# Reshaping a nanobody against a putative gem-associated protein 7

The starting design was a nanobody that laid its third binding loop, CDR3, along a strand of its target, putative gem-associated protein 7 from Aspidochirotida. All structures and binding effects described here were computed, not measured.

Target sequence: MNPNVNNTDQEDRAFLRRRFLQCLVAQRNEAAVFRMHNGLVVNAKFGTMDIDFLRIHVSALETPMGIVPEAIIRTRDIISFAFPSTP

Starting design: QVQLVESGGGLVQPGGSLRLSCAASGFTFSFDAMGWYRQAPGKQRELVARFTRSGNPNYADSVKGRFTISGDNAKNTVYLQMNSLKPEDTAVYYCNAEVGGDEFPGIEFLYWGQGTQVTVSS

Predicted structure:
Amino acid sequence: MNPNVNNTDQEDRAFLRRRFLQCLVAQRNEAAVFRMHNGLVVNAKFGTMDIDFLRIHVSALETPMGIVPEAIIRTRDIISFAFPSTP
Amino acid sequence: QVQLVESGGGLVQPGGSLRLSCAASGFTFSFDAMGWYRQAPGKQRELVARFTRSGNPNYADSVKGRFTISGDNAKNTVYLQMNSLKPEDTAVYYCNAEVGGDEFPGIEFLYWGQGTQVTVSS
């Protein structure tokens, strides 16, 4: 066995990235709660995450100003997001 | 009221070319980004090309080198030049605009055109 830590770490990160994206595909159209750095908490239906992990596409976004049919939330502006219907 | 109107779709043989146009009207502000998405029957809508005010264009791998997105700020118009068309490019192509608001940092509101059909068949 030849434990090359750098190669193993890169393979592990690539595998985890693919698993994470696959899990997010399963959450399409599920309700999600986004906690934003500016203090807002917004509810939306999860659509997809871009492959570069910079942008999340959502629908039926609930804001204090009303429901927005389609929007993009930048990941750098999110503290966290969760799928309440998935314990 | 913002409106996005696509034109330029049609039927073309493999290897042919089409130029799509998307004219934006009914607004007094500028977009953060404009772009093109497409949706083939039974498939999810996918990004084709996206152009920001300050960034380089972004293309789907499947169209890179064949499609070119460009803009005409004087006419509030974005174009998609499609060359070397293949049957797998057959889809409804949708123009898209991203508009940010000062009250919602980190959120871009999306506007869509009605779509224009592109069919690549012999």

With each chain numbered sequentially, binder residues G106, E108 and L110 made backbone-to-backbone hydrogen bonds with target R74, I72 and E70, respectively. Around them, the binder's F104, I107 and F109 rested on largely nonpolar surface. Framework residues R45 and W112 engaged target E70, while target R55 formed a salt bridge with binder E98 and sat near the like charge of binder R50.

Each new design was made from the best one so far, called the parent.

## The CDR3 strand and the neighboring loops

The first design swapped G to W at position 106, E to K at position 108 and L to F at position 110, the residues paired with target R74, I72 and E70. The sequence containing these swaps was predicted to bind far more loosely. No reliable pose emerged. Disturbed strand pairing was a plausible cause, but no single swap could be blamed.

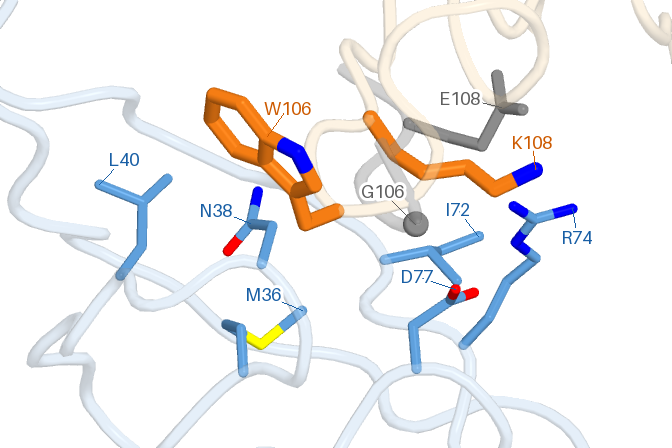
G to W at position 106 and E to K at position 108, overlaid on the parent's pose near target I72, R74 and D77, with old side chains gray, new ones orange and target residues blue. Each close-up shows one of several predicted models, with close polar atoms joined by dashes; some don't hold up in repeat predictions, and the text doesn't count them.

Next came F to Y at position 104, P to R at position 105 and G to I at position 106. F104 had rested on target L40 and T63, P105 had grazed target M36 and N38, and G106 had paired with target R74. With these swaps, the complex was expected to form far less readily. The binder could not be placed with confidence, perhaps because replacing both proline and glycine altered the loop's shape.

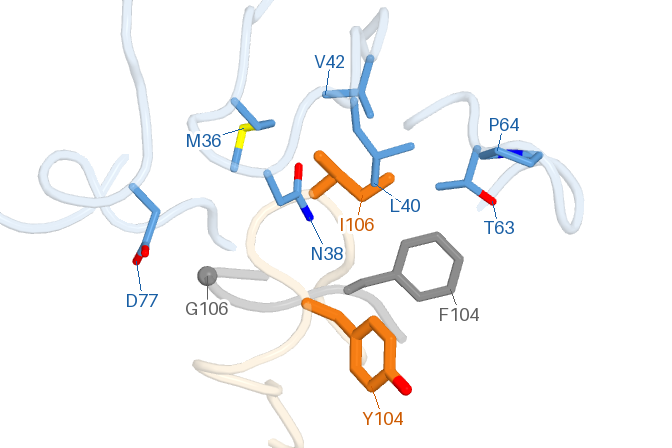
G to I at position 106 and F to Y at position 104, overlaid on the parent's pose near target M36, L40 and T63.

In CDR1, F to L at position 31 replaced a residue with no lasting target contact. The modelled interaction benefited, and this design became the parent. L31 made no lasting contact either. Binder F104 gained packing against target P64, but the contacts offered no direct explanation.

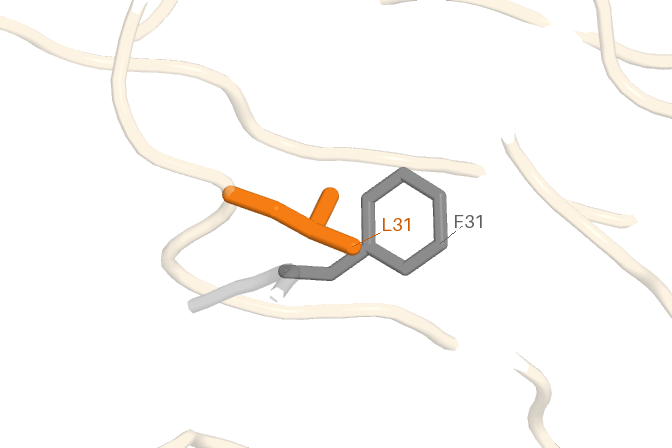
F to L at position 31, with no target residue close enough to draw.

Another design combined G to E at position 106, I to L at position 107 and L to Q at position 110. G106 had paired with target R74, I107 had touched target V42 and I73, and L110 had covered target E70, A71 and I72. Calculations indicated that the combination strongly disfavored complex formation. There was no dependable pose; crowding at 106 and lost nonpolar packing at 110 were both possible causes.

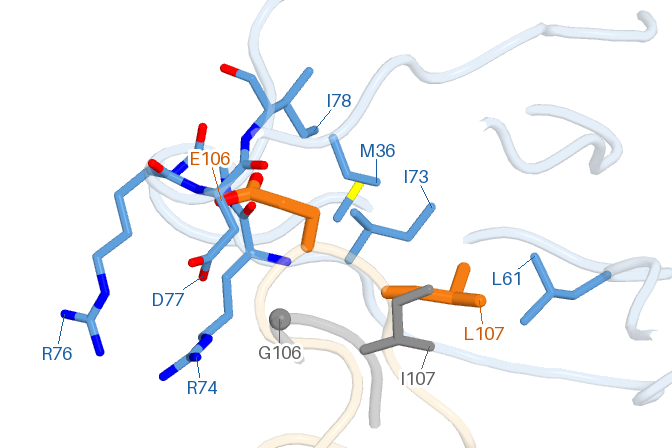
I to L at position 107 and G to E at position 106, overlaid on the parent's pose near target I73, R74 and D77.

The next swaps were V to L at position 99, F to Y at position 104 and E to I at position 108. V99 had lacked a steady partner, F104 had touched target T63 and P64, and E108 had paired with target I72. Next to the parent, this variant was predicted to bind about equally well, and it was not kept. Y104 lay against target L40 and P64, while I108 retained the backbone bond and packed against target I72 and R74. The added packing brought no evident net gain.

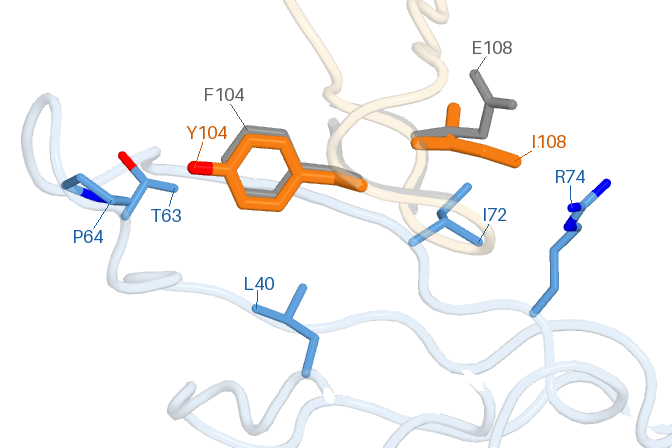
F to Y at position 104 and E to I at position 108, with target L40, P64, I72 and R74.

G to Y at position 106 changed only the residue whose backbone bonded to target R74. The resulting sequence was predicted to bind far more loosely. It had no trustworthy pose, suggesting that this site needed glycine's small size or its freedom to adopt unusual backbone angles.

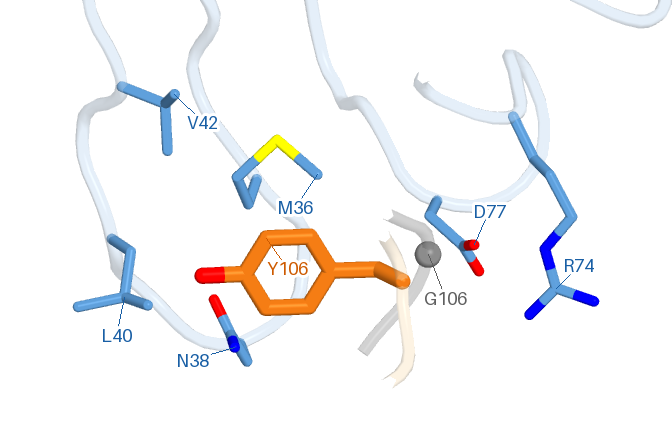
G to Y at position 106, with target M36, N38, R74 and D77.

In CDR2, P to I at position 57 altered a residue without a steady hold on the target. After this swap, the complex was expected to form about as readily, and the parent stayed. I57 also found no partner, consistent with a position outside the interface.

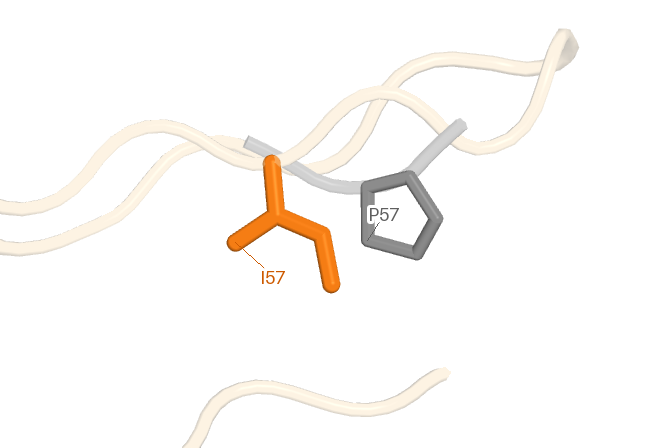
P to I at position 57, with no target residue near enough to show.

## Charged contacts and the nonpolar face of CDR3

One design joined R to W at position 50, E to S at position 98 and I to V at position 107. R50 and E98 had been the like and opposite charges near target R55, and I107 had leaned on target V42 and I73. The computed interaction suffered badly. Without a reliable pose, the effects of a bulky ring, a removed salt bridge and a shorter nonpolar side chain could not be separated.

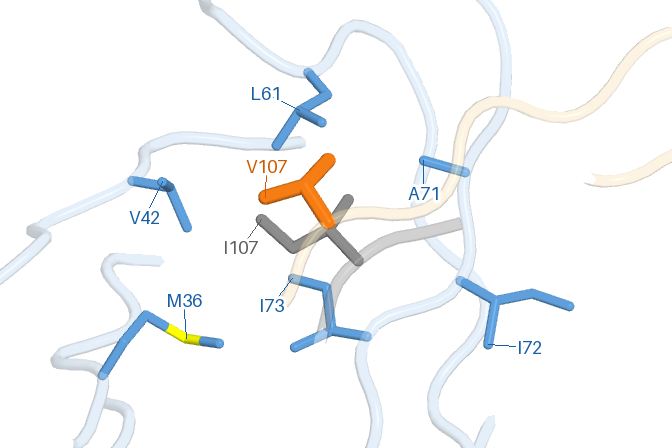
I to V at position 107, overlaid on the parent's pose near target M36, V42 and I73.

The binder was then changed by L to E at position 110, where leucine had covered target E70, A71 and I72. What followed for predicted binding was impairment. E110 kept those contacts and hydrogen-bonded to target H57, but brought a negative charge close to target E70. Binder Y37 gained bonds to target D50 and H57, while binder E98, I107 and W112 lost, respectively, their salt bridge to target R55, packing on V42 and hydrogen bond to E70. Charge repulsion may have contributed.

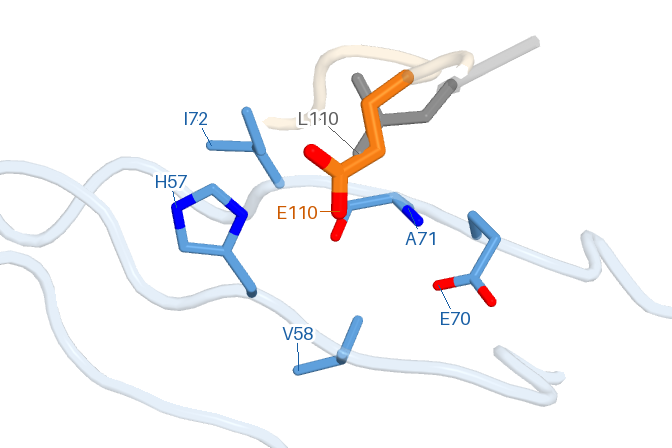
L to E at position 110, with target H57, E70, A71 and I72.

L to S at position 110 replaced the same leucine with a small, uncharged polar residue. Calculations indicated that this disfavored complex formation. S110 kept the backbone bond and the same neighbors, and binder Y37 again gained its bonds, but binder E98 lost its salt bridge and W112 its hydrogen bond. Repulsion could not explain both results, so leucine's nonpolar bulk probably helped seat the loop.

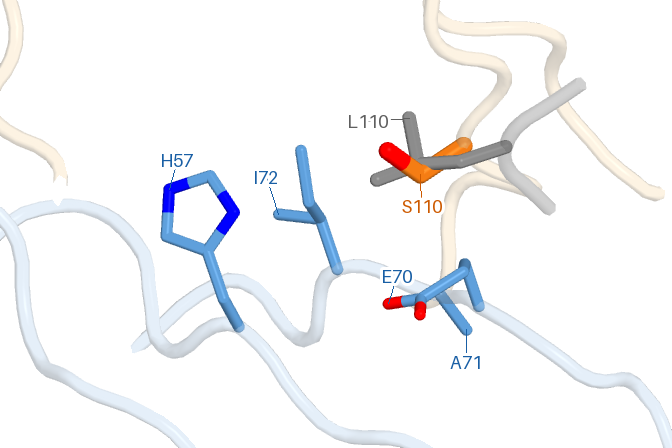
L to S at position 110, with target H57, E70, A71 and I72.

I to Y at position 107 put an aromatic ring where isoleucine had met target V42 and I73. In the calculations, this swap strongly disfavored the complex. No convincing pose remained, suggesting that the nonpolar niche could not accommodate tyrosine's length or hydroxyl group.

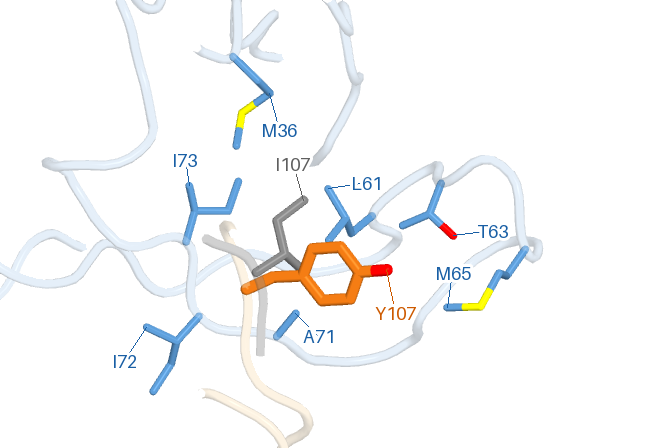
I to Y at position 107, with target M36, L61 and I73.

## Along CDR3 and across to CDR1

The following design carried L back to F at position 31, G to P at position 101 and E to I at position 108. Of the old residues, only E108 had a steady contact, its backbone bond to target I72. Next to the parent, the variant was modelled to bind about equally well, and it was set aside. I108 kept that bond. Binder R50 and E98 both disengaged from target R55, hinting that the salt bridge was dispensable.

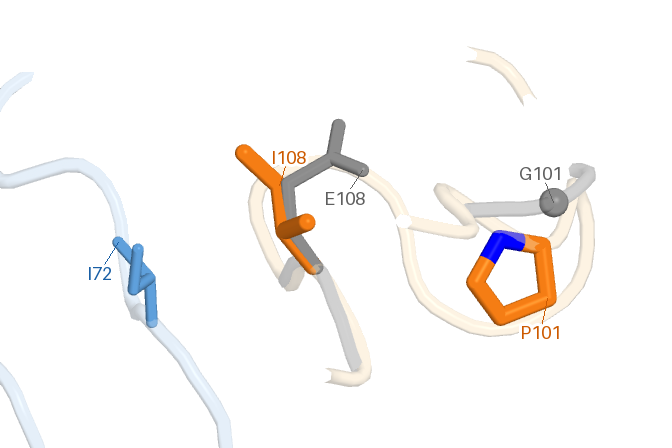
E to I at position 108 and G to P at position 101, with target I72.

E to D at position 103, F to T at position 104 and G to S at position 106 came together. E103 had brushed target L40, F104 had rested on target T63 and P64, and G106 had paired with target R74. This sequence was predicted to bind far more loosely. S106 kept the backbone bond and added a hydrogen bond to target D77, and binder I107 reached target L61, but D103 and T104 had no lasting contacts. Losing the aromatic ring, the glycine or both may have outweighed the gains.

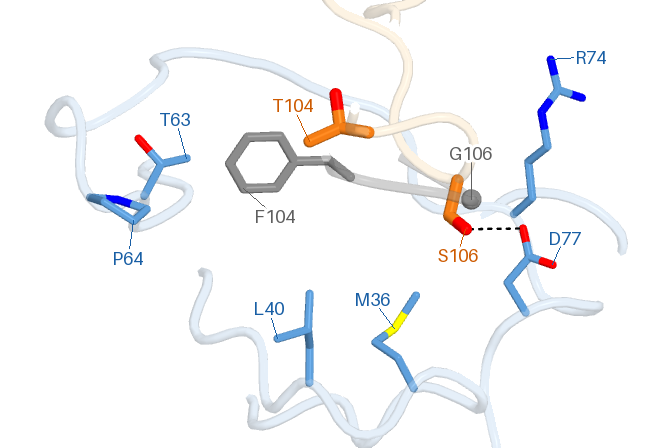
G to S at position 106 and F to T at position 104, with target T63, P64, R74 and D77.

Another design combined V to L at position 99, F to Y at position 104 and E to T at position 108. In the parent, V99 had no steady partner, F104 touched target T63 and P64, and E108 paired with target I72. With these swaps, the complex was expected to form more readily, and the design became the parent. Y104 lay on target L40 and T63, T108 kept the backbone bond, and binder Y111 reached target V68, while contacts with target R55 and V42 were lost. Only threonine in place of isoleucine at 108 distinguished it from the earlier design with L99 and Y104. Both residues favor strands, so threonine's smaller, more polar side chain may have suited this spot better.

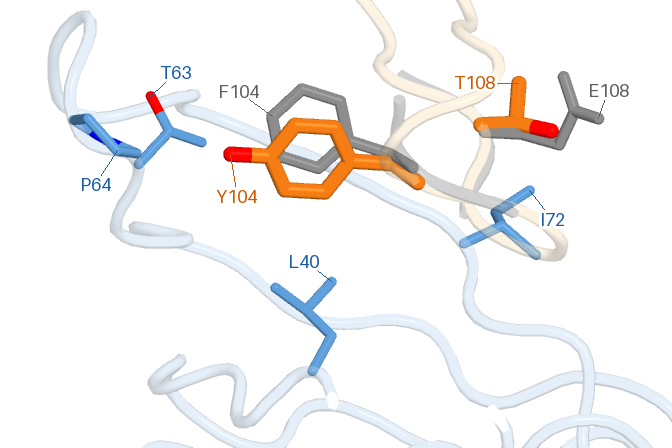
F to Y at position 104 and E to T at position 108, with target L40, T63 and I72.

Then came I to E at position 107, T to L at position 108 and L to H at position 110. I107 had nestled against target M36 and I73, T108 had paired with target I72, and L110 had covered target E70 and I72. The predicted interaction suffered severely. No pose was reliable. A charge facing nonpolar surface at 107 was a likely contributor, though it was not tested alone.

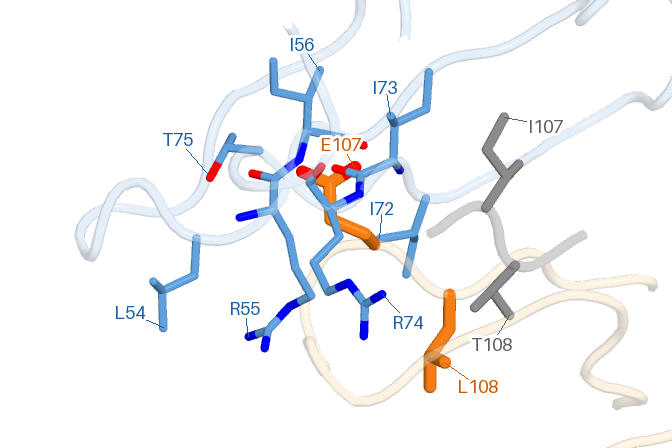
I to E at position 107 and T to L at position 108, overlaid on the parent's pose near target I72, I73 and R74.

The binder was also changed by T to I at position 28, F to S at position 29 and G to P at position 101. T28 had touched target M65, F29 had skimmed target T63 and M65, and G101 had lacked a steady contact. What followed for predicted binding was enhancement, and all three swaps were kept. None of the new residues held a lasting contact, although binder F109 gained target T63 and binder Y111 left target V68. Proline may have stiffened CDR3, but it had also appeared in a design with no net gain, so the cause remained open.

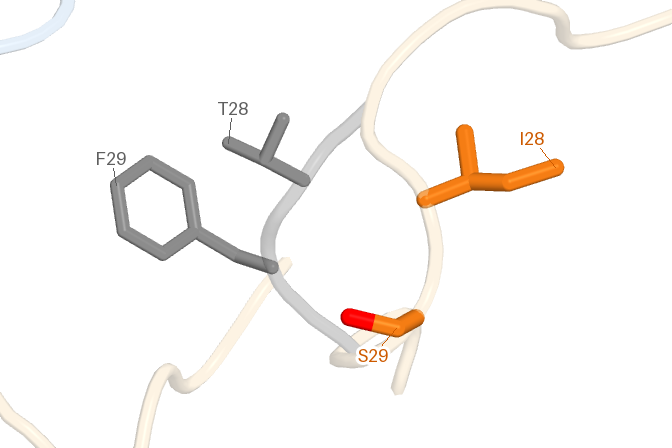
F to S at position 29 and T to I at position 28, with the parent overlaid on the new pose and no target residue close enough to draw.

## The whole interface

That design was the best overall, with a confidently modelled interface and far better predicted binding than the start. It carried the new residues I28, S29, L31, L99, P101, Y104 and T108.

Final design: QVQLVESGGGLVQPGGSLRLSCAASGFISSLDAMGWYRQAPGKQRELVARFTRSGNPNYADSVKGRFTISGDNAKNTVYLQMNSLKPEDTAVYYCNAELGPDEYPGITFLYWGQGTQVTVSS

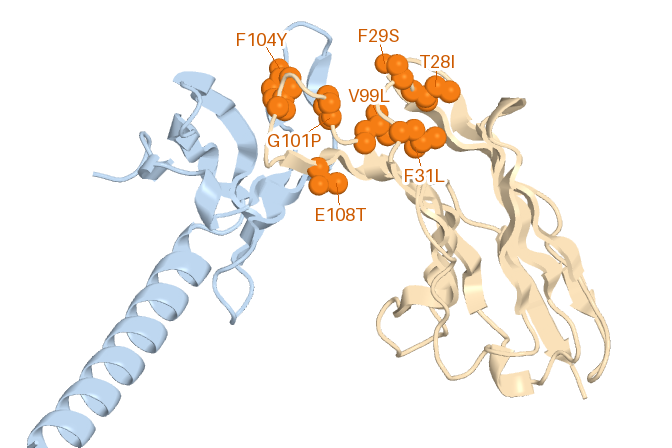
The final complex, with the target pale blue, the binder pale orange and side chains that differ from the start as orange spheres.

The predictions favored a CDR3 whose backbone at 106, 108 and 110 paired with target R74, I72 and E70. The preferred residues were glycine at 106, isoleucine at 107 against target M36 and I73, threonine over isoleucine at 108, and leucine at 110 against target E70 and I72. Aromatic binder residues completed the interface: Y104 on target L40 and T63, and the never-varied F109 on target L61, T63 and V68, Y111 on target P69, and W112 bonded to target E70.

The predictions argued against replacing G106, putting tyrosine at 107 or making 110 polar and, less certainly, against removing the ring at 104. They did not require the salt bridge to target R55, and they left room for change in CDR1 and early CDR3, away from the paired strand.